A binder for this site on the immunity protein Imm1, from Thermoactinomycetaceae, faces a problem of mixed chemistry. The surface is built mostly from strands that display nonpolar side chains and tyrosines among charged groups, with acidic residues in the adjoining loops. Covering it means shielding the nonpolar parts from water while giving any buried polar groups new partners.

The target sequence is: MNLWQLRILTPGEIEVITSPSWDHIKLVLDQVDGFALDNVSLLSEEAGDLMVAGGDEYNGVKLYYVSYYLDGYSEDLVNPSVSKEDEKHITITVQEVGTDIPRRYLVEYRDMIKAFKYFFETGELTKDQEWE

The binder is a nanobody, which starts as: EVQLLESGGGEVQPGGSLRLSCAASGFTRTFRFESWYRQAPGKQREWVSTISSDGSTNYAESVKGRFTISRDNAKNTLYLQMSSLRAEDTAVYYCAKTNFPFLPRNEPYYDYWGQGTLVTVKP

Modelled complex:
């Protein structure tokens, strides 16, 4: 059984919610907008740390960076609609600091939510999405 | 609950050496980035050095060649070996840790911070 924590990072503040429900997690993830709330992590000692940053719009579409870490092992969620030859970087803002991220690691809302839901339910990364 | 506790600060003569330690409790796992920051009286907190989970290290130009960051995974302890200390190194030194995957040297956010240990280099 995973003892989940949801960590919510806003400028100058960290809020921790222990044992959140999925509905609470989704409510928080729905608020990620790249400005007021731009970094959220769901983690447990057993499963590792799945985090999202971003949520601002690029060409009218909200984009998210989703990354997993456990004890030296890391994976980033890949946007399947972006060519591996696309070398563009997009700057996202986290806690008022700009970070340049390759476009192929910026996914849309639906892909972000899918990854978090599966991680919450199973403690594992989705098997039908690409991770690098 | 995660707690970081720095130790090893004190007074030292110019040219002297100190080793700072940062013990983590409440964790059994590593972090992507572990760093030292410092804050001199009346100044903003500034980045000193970072070690990544793969062992690679980076240093602020002002300390390069004089300070060495390292980690003992068995003890879950981060170290900063300081040598050739100067008066401008006088500061409270903080350890900080994060799993955020991108960390330019001047990035200010870390998820976990210690309370600091004072290093005083005598004039």
């Amino acid at each position: 059984m995973n003892l989940w924590q949801l960590r919510i990072l806003t400028p100058g503040e960290i809020e921790v919610i222990t044992s959140p429900s999925w509905d609470h997690i989704k409510l928080v993830l729905d608020q990620v907008d790249g400005f007021a709330l731009d970094n959220v992590s769901l983690l447990s000692e057993e499963a590792g740390d799945l985090m999202v940053a971003g949520g601002d719009e690029y060409n009218g579409v909200k984009l998210y960076y989703v990354s997993y870490y456990l004890d030296g092992y890391s994976e980033d969620l890949v946007n399947p609609s972006v060519s591996k030859e696309d070398e563009k970087h997009i700057t996202i803002t986290v806690q008022e600091v700009g970070t340049d991220i390759p476009r192929r690691y910026l996914v849309e809302y639906r892909d972000m939510i899918k990854a978090f839901k599966y991680f919450f339910e199973t403690g594992e990364l989705t098997k039908d999405q690409e991770w690098e | 609950e995660v707690q970081l506790l720095e130790s090893g600060g004190g007074e030292v003569q110019p040219g002297g050496s100190l080793r700072l330690s940062c013990a983590a409790s409440g964790f059994t796992r590593t972090f992507r980035f572990e760093s030292w920051y410092r804050q001199a009286p009346g100044k903003q907190r500034e980045w000193v050095s970072t070690i990544s989970s793969d062992g690679s290290t980076n240093y602020a130009e002002s300390v390069k060649g004089r300070f060495t960051i390292s980690r003992d995974n068995a003890k879950n302890t981060l170290y900063l070996q300081m040598s050739s200390l100067r008066a401008e190194d006088t500061a409270v030194y903080y350890c900080a840790k994060t799993n955020f995957p991108f960390l330019p040297r001047n990035e200010p956010y870390y998820d976990y911070w210690g309370q600091g240990t004072l290093v005083t280099v005598k004039p």

All structures and binding effects here are computed rather than measured, so they may be mistaken. Residues are numbered sequentially along each chain, not by an antibody scheme. Each trial mutates the best design so far, called the parent, and is compared with it.

## Trial 1: positions 99 and 109

Mutating N to A at position 99 and Y to F at position 109 is predicted to weaken binding greatly. In the parent's CDR3, N99 hydrogen-bonds to target D49 and rests against target Y69, while Y109 lies on target V94 and Q95. Alanine cannot make that side-chain bond, and phenylalanine keeps the ring but drops the hydroxyl. The variant has no reliable bound structure, so blaming the lost amide is only an inference.

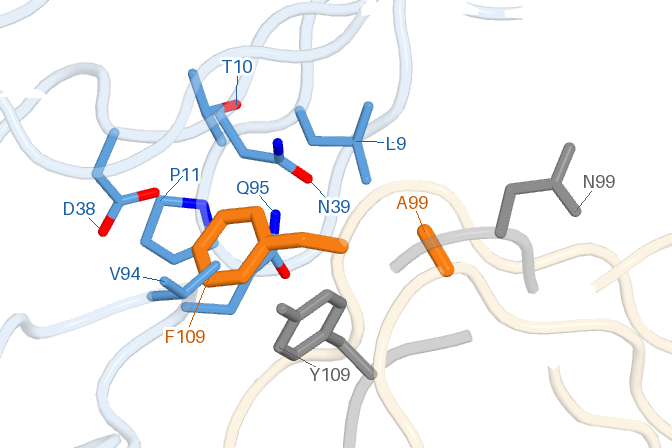
N to A at position 99 and Y to F at position 109 are overlaid on the parent's pose, with old side chains gray, new ones orange, and target residues including N39, V94 and Q95 blue. The close-ups each come from a single predicted structure, whose polar contacts are dashed; some don't hold up in repeat predictions, and the text doesn't count them.

## Trial 2: positions 31 and 99

With F to L at position 31 and N to D at position 99, the nanobody is predicted to bind far worse. Binder F31 only grazes target Y69. Aspartate preserves the shape of binder N99 but would put a negative charge beside target D49. Repulsion is plausible, though the variant's placement is uncertain.

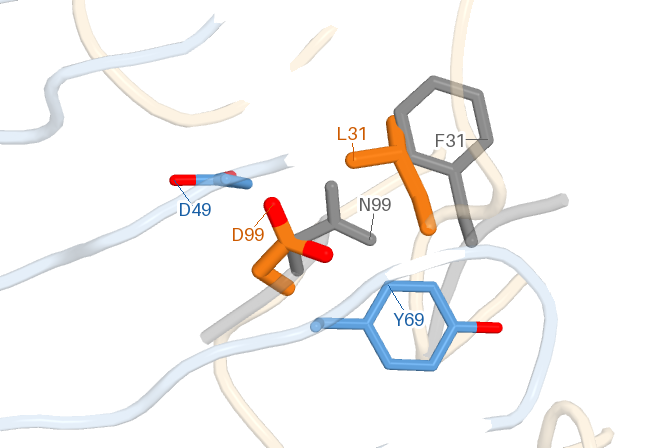
F to L at position 31 and N to D at position 99 are overlaid on the parent's pose beside target D49 and Y69.

## Trial 3: positions 29 and 99

Changing R to H at position 29 and N to K at position 99 is predicted to be strongly deleterious. In CDR1, R29 forms salt bridges with target E45 and D71, which a shorter, mostly neutral histidine would struggle to keep. Lysine might seem a match for target D49, but it does not rescue this pair, and no dependable pose emerges.

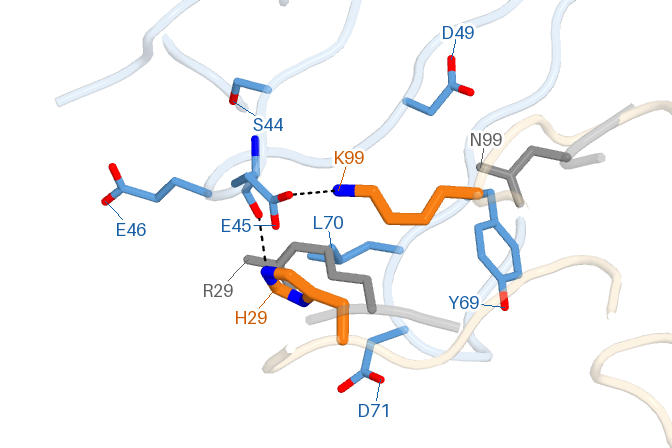
R to H at position 29 and N to K at position 99 appear with target E45, D49, Y69 and D71.

## Trial 4: positions 32 and 108

Predicted binding is reduced by R to S at position 32 together with P to R at position 108. Binder R32 lies against target Y69 and hydrogen-bonds to target S67 and the Y68 backbone, whereas binder P108 has no lasting contact. Serine probably lacks the reach to replace arginine, although the new contacts cannot be established.

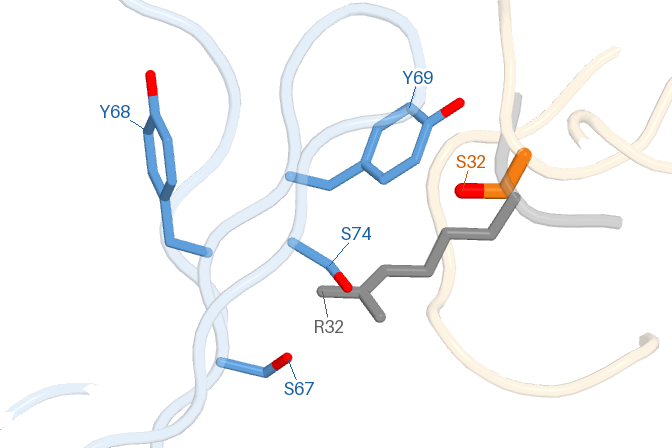
R to S at position 32 is shown with target S67, Y68, Y69 and S74.

## Trial 5: positions 101 and 102

The variant with P to F at position 101 and F to L at position 102 is predicted to bind worse. In the parent, P101 sits on target M51, Y65 and S67, and F102 covers target Y65, T99 and I101. Both replacements remain nonpolar, suggesting that shape or loop rigidity matters here, but there is no trustworthy pose to confirm it.

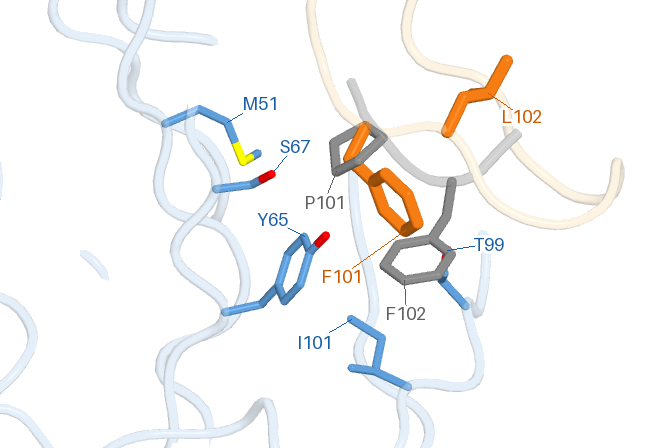
P to F at position 101 and F to L at position 102 are overlaid on the parent's pose near target M51, Y65 and I101.

## Trial 6: positions 30 and 108

Mutating T to I at position 30 and P to N at position 108 is predicted to strengthen binding greatly. Where proline had no stable contact, binder N108 hydrogen-bonds to the backbone of target Q95 and leans on target V97. Binder I30 keeps its backbone bond to target D71 but gives up threonine's bond to target Y69. Binder S53, in CDR2, now hydrogen-bonds to that tyrosine instead of packing against it, and binder R32 loses its bonds to target S67 and Y68.

The new attachment at position 108 is an attractive explanation, but neither mutation is tested alone. Both carry forward in the new parent.

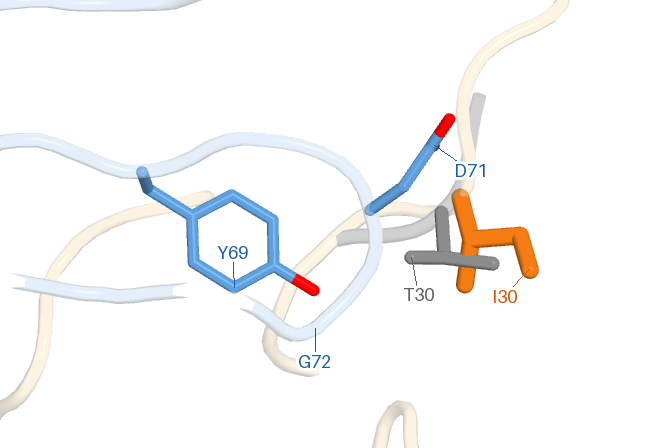
T to I at position 30 is shown with target Y69, D71 and G72.

## Trial 7: positions 105 and 109

Combining R to P at position 105 with Y to A at position 109 is predicted to be deleterious. In this parent, Y109 covers target V94 and V97 and hydrogen-bonds to target T99. Alanine does none of this, and binder N108 also loses its bond to target Q95. Binder P105 gains contact with target V97 and binder R32 recovers its earlier hydrogen bonds, but these apparently do not compensate.

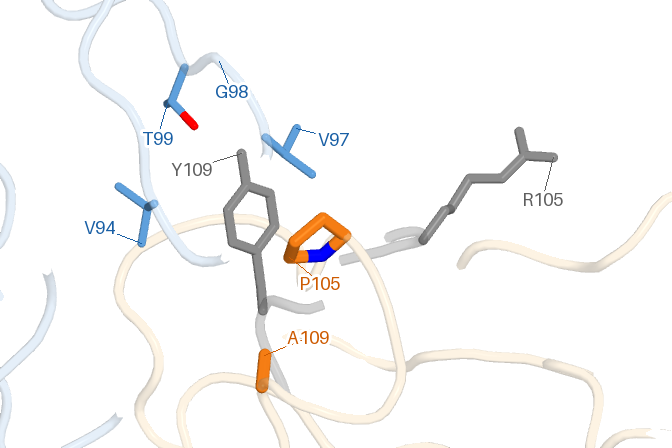
R to P at position 105 and Y to A at position 109 appear with target V94, V97 and T99.

## Trial 8: positions 32 and 109

With R to V at position 32 and Y to S at position 109, predicted binding is sharply reduced. Binder V32 still meets target Y69, but S109 loses the tyrosine's contacts and merely brushes target L9. The salt bridge from binder R29 to target D71 also disappears. A hydroxyl without the ring seems a poor match for the target's valines, and removing a positive charge near its acidic loops may add to the cost.

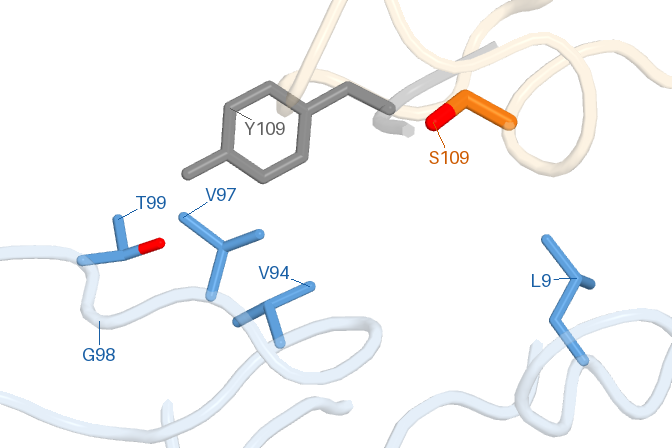
Y to S at position 109 is shown with target L9, V94, V97 and T99.

## Trial 9: positions 33 and 101

Changing F to Y at position 33 and P to F at position 101 is predicted to weaken binding. Position 33 has no persistent target contact either way. Binder F101 reaches beyond target M51 and Y65 to N39, V52, A53 and S67, but the nanobody shifts. Its F27 leaves target L43, and its T28 loses hydrogen bonding to target E45. The larger ring may gain local packing at the expense of CDR1's fit.

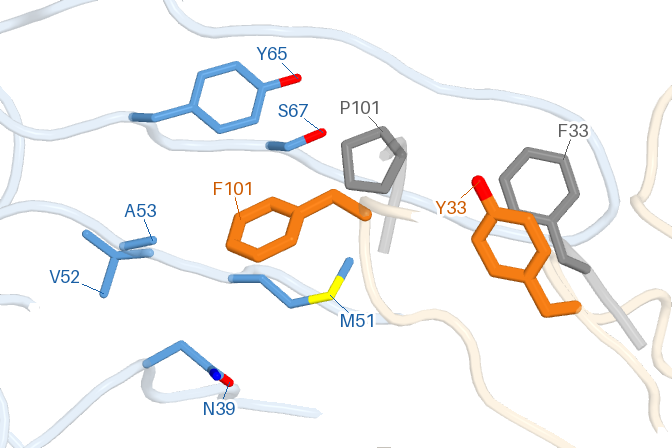
F to Y at position 33 and P to F at position 101 appear with target N39, M51, Y65 and S67.

## Trial 10: positions 99 and 101

A design carrying N to L at position 99 and P to W at position 101 is predicted to bind much worse. Leucine is close to asparagine in size but offers target D49 no hydrogen bond, and tryptophan may crowd the spot where proline meets target M51 and Y65. The binding geometry is too uncertain to check either idea.

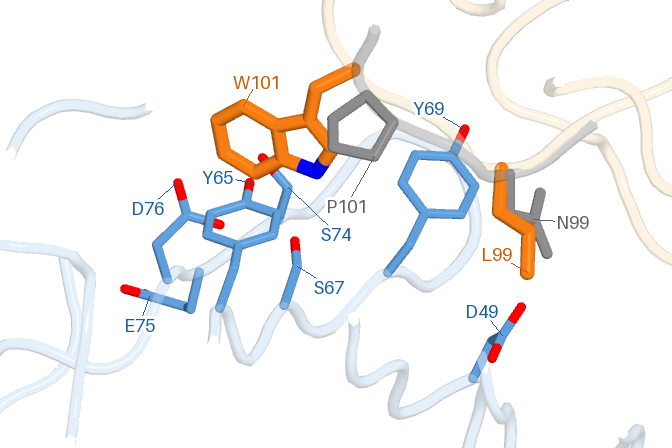
N to L at position 99 and P to W at position 101 are overlaid on the parent's pose near target D49, Y65 and Y69.

## Trial 11: positions 32 and 108

Together, R to E at position 32 and N to H at position 108 are predicted to be highly deleterious. Glutamate reverses the charge next to target Y69 on an already acidic surface, while histidine may not reproduce asparagine's bond to the target Q95 backbone. Both explanations rest on the parent's structure, since the variant cannot be placed reliably.

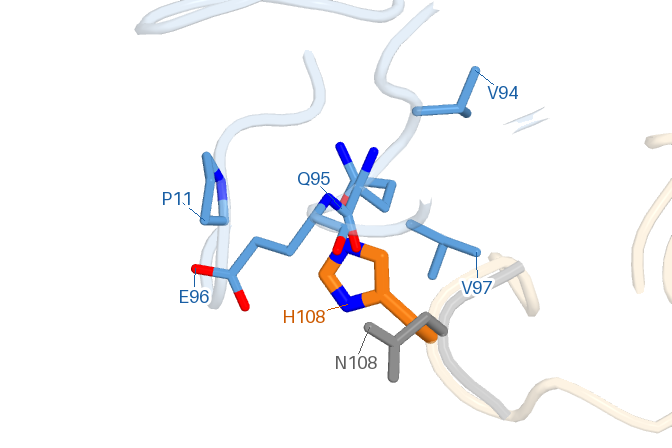
N to H at position 108 is overlaid on the parent's pose near target Q95, E96 and V97.

## Trial 12: prolines at positions 30 and 99

Predicted binding is greatly reduced by I to P at position 30 and N to P at position 99. Proline restricts the backbone and lacks an amide hydrogen, so it could disturb the main-chain bond from binder position 30 to target D71. At position 99 it removes the side chain that partners target D49. How this variant would sit is unresolved.

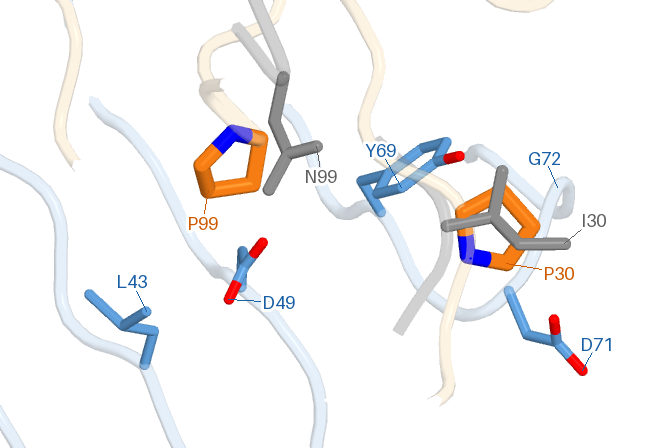
I to P at position 30 and N to P at position 99 appear with target D49, Y69 and D71.

## Trial 13: positions 27 and 106

With F to Y at position 27 and N to V at position 106, the nanobody is predicted to bind better. Binder Y27 rests on target L43 and E45 as phenylalanine does, and V106, like asparagine, only skims target V97. Elsewhere, binder E1 gains contact with target V16, and binder N99 with target M51. The mutated residues' own contacts do not explain the gain. Both mutations join the parent.

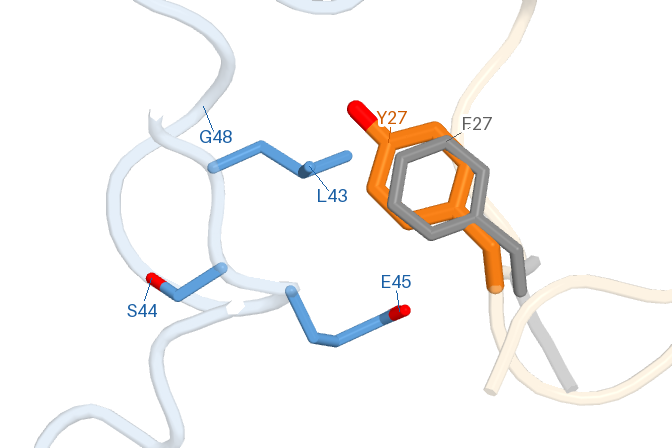
F to Y at position 27 is shown with target L43, S44, E45 and G48.

## Trial 14: arginine at 30, phenylalanine at 99

Mutating I to R at position 30 and N to F at position 99 is predicted to weaken binding severely. Binder N99 now touches target M51 and Y69 while bonding to target D49. Phenylalanine could suit the first two, but would leave the carboxylate without its partner. No credible pose shows whether the new arginine reaches target D71.

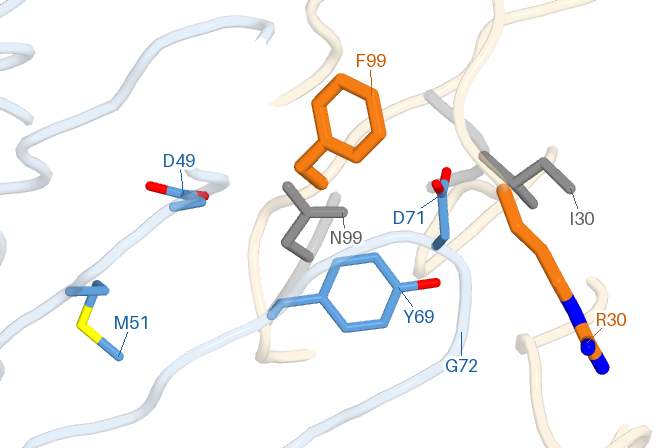
I to R at position 30 and N to F at position 99 appear with target D49, M51, Y69 and D71.

## Trial 15: acids at positions 30 and 99

The pairing of I to E at position 30 with N to D at position 99 is predicted to be strongly deleterious. The variant's contacts are uncertain, but in the parent's geometry these acids would lie near target D71 and D49, respectively. As in trial 2, repulsion between like charges is a reasonable inference.

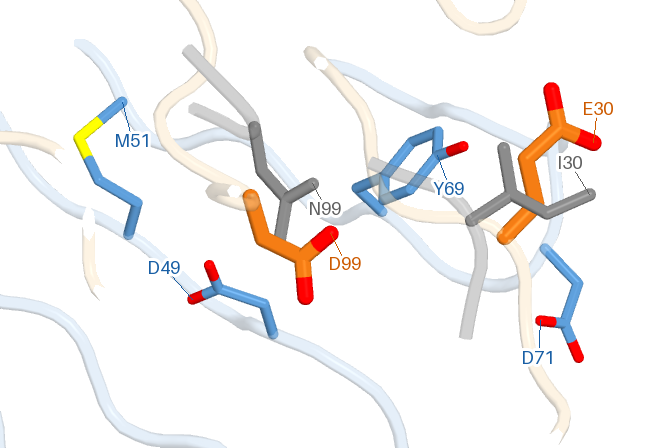
I to E at position 30 and N to D at position 99 appear with target D49, M51, Y69 and D71.

## What the target wants

The best design comes from trial 13 and is predicted to bind far better than the start, with a confidently modelled interface. It carries F to Y at position 27, T to I at position 30, N to V at position 106 and P to N at position 108.

Its sequence is: EVQLLESGGGEVQPGGSLRLSCAASGYTRIFRFESWYRQAPGKQREWVSTISSDGSTNYAESVKGRFTISRDNAKNTLYLQMSSLRAEDTAVYYCAKTNFPFLPRVENYYDYWGQGTLVTVKP

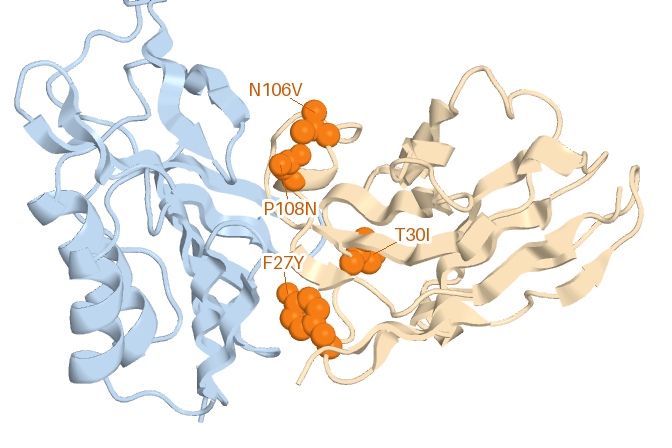
The whole final complex shows the target in pale blue and the binder in pale orange, with side chains that differ from the start as orange spheres.

Because mutations come in pairs throughout, preferences at single positions are inferred. In CDR3, the predictions favor a compact, neutral hydrogen-bond donor facing target D49: every variant that replaces binder N99 is predicted to bind far worse. They also favor binder F100, P101 and F102 over the patch around target M51 and Y65, an asparagine at 108 to reach the target Q95 backbone, and a tyrosine at 109 to cover target V94 and V97 while bonding to target T99. Binder D111 and Y112 hold target R7 but remain untested.

In CDR1, the predictions favor an aromatic residue at 27 against target L43, with T28, R29 and the backbone of I30 engaging target E45 and D71, and arginine at 32 beside target Y69. They disfavor new acids facing this acidic surface, small side chains at 109, and bulky rings at 101, where extra local contact can accompany a poorer overall fit.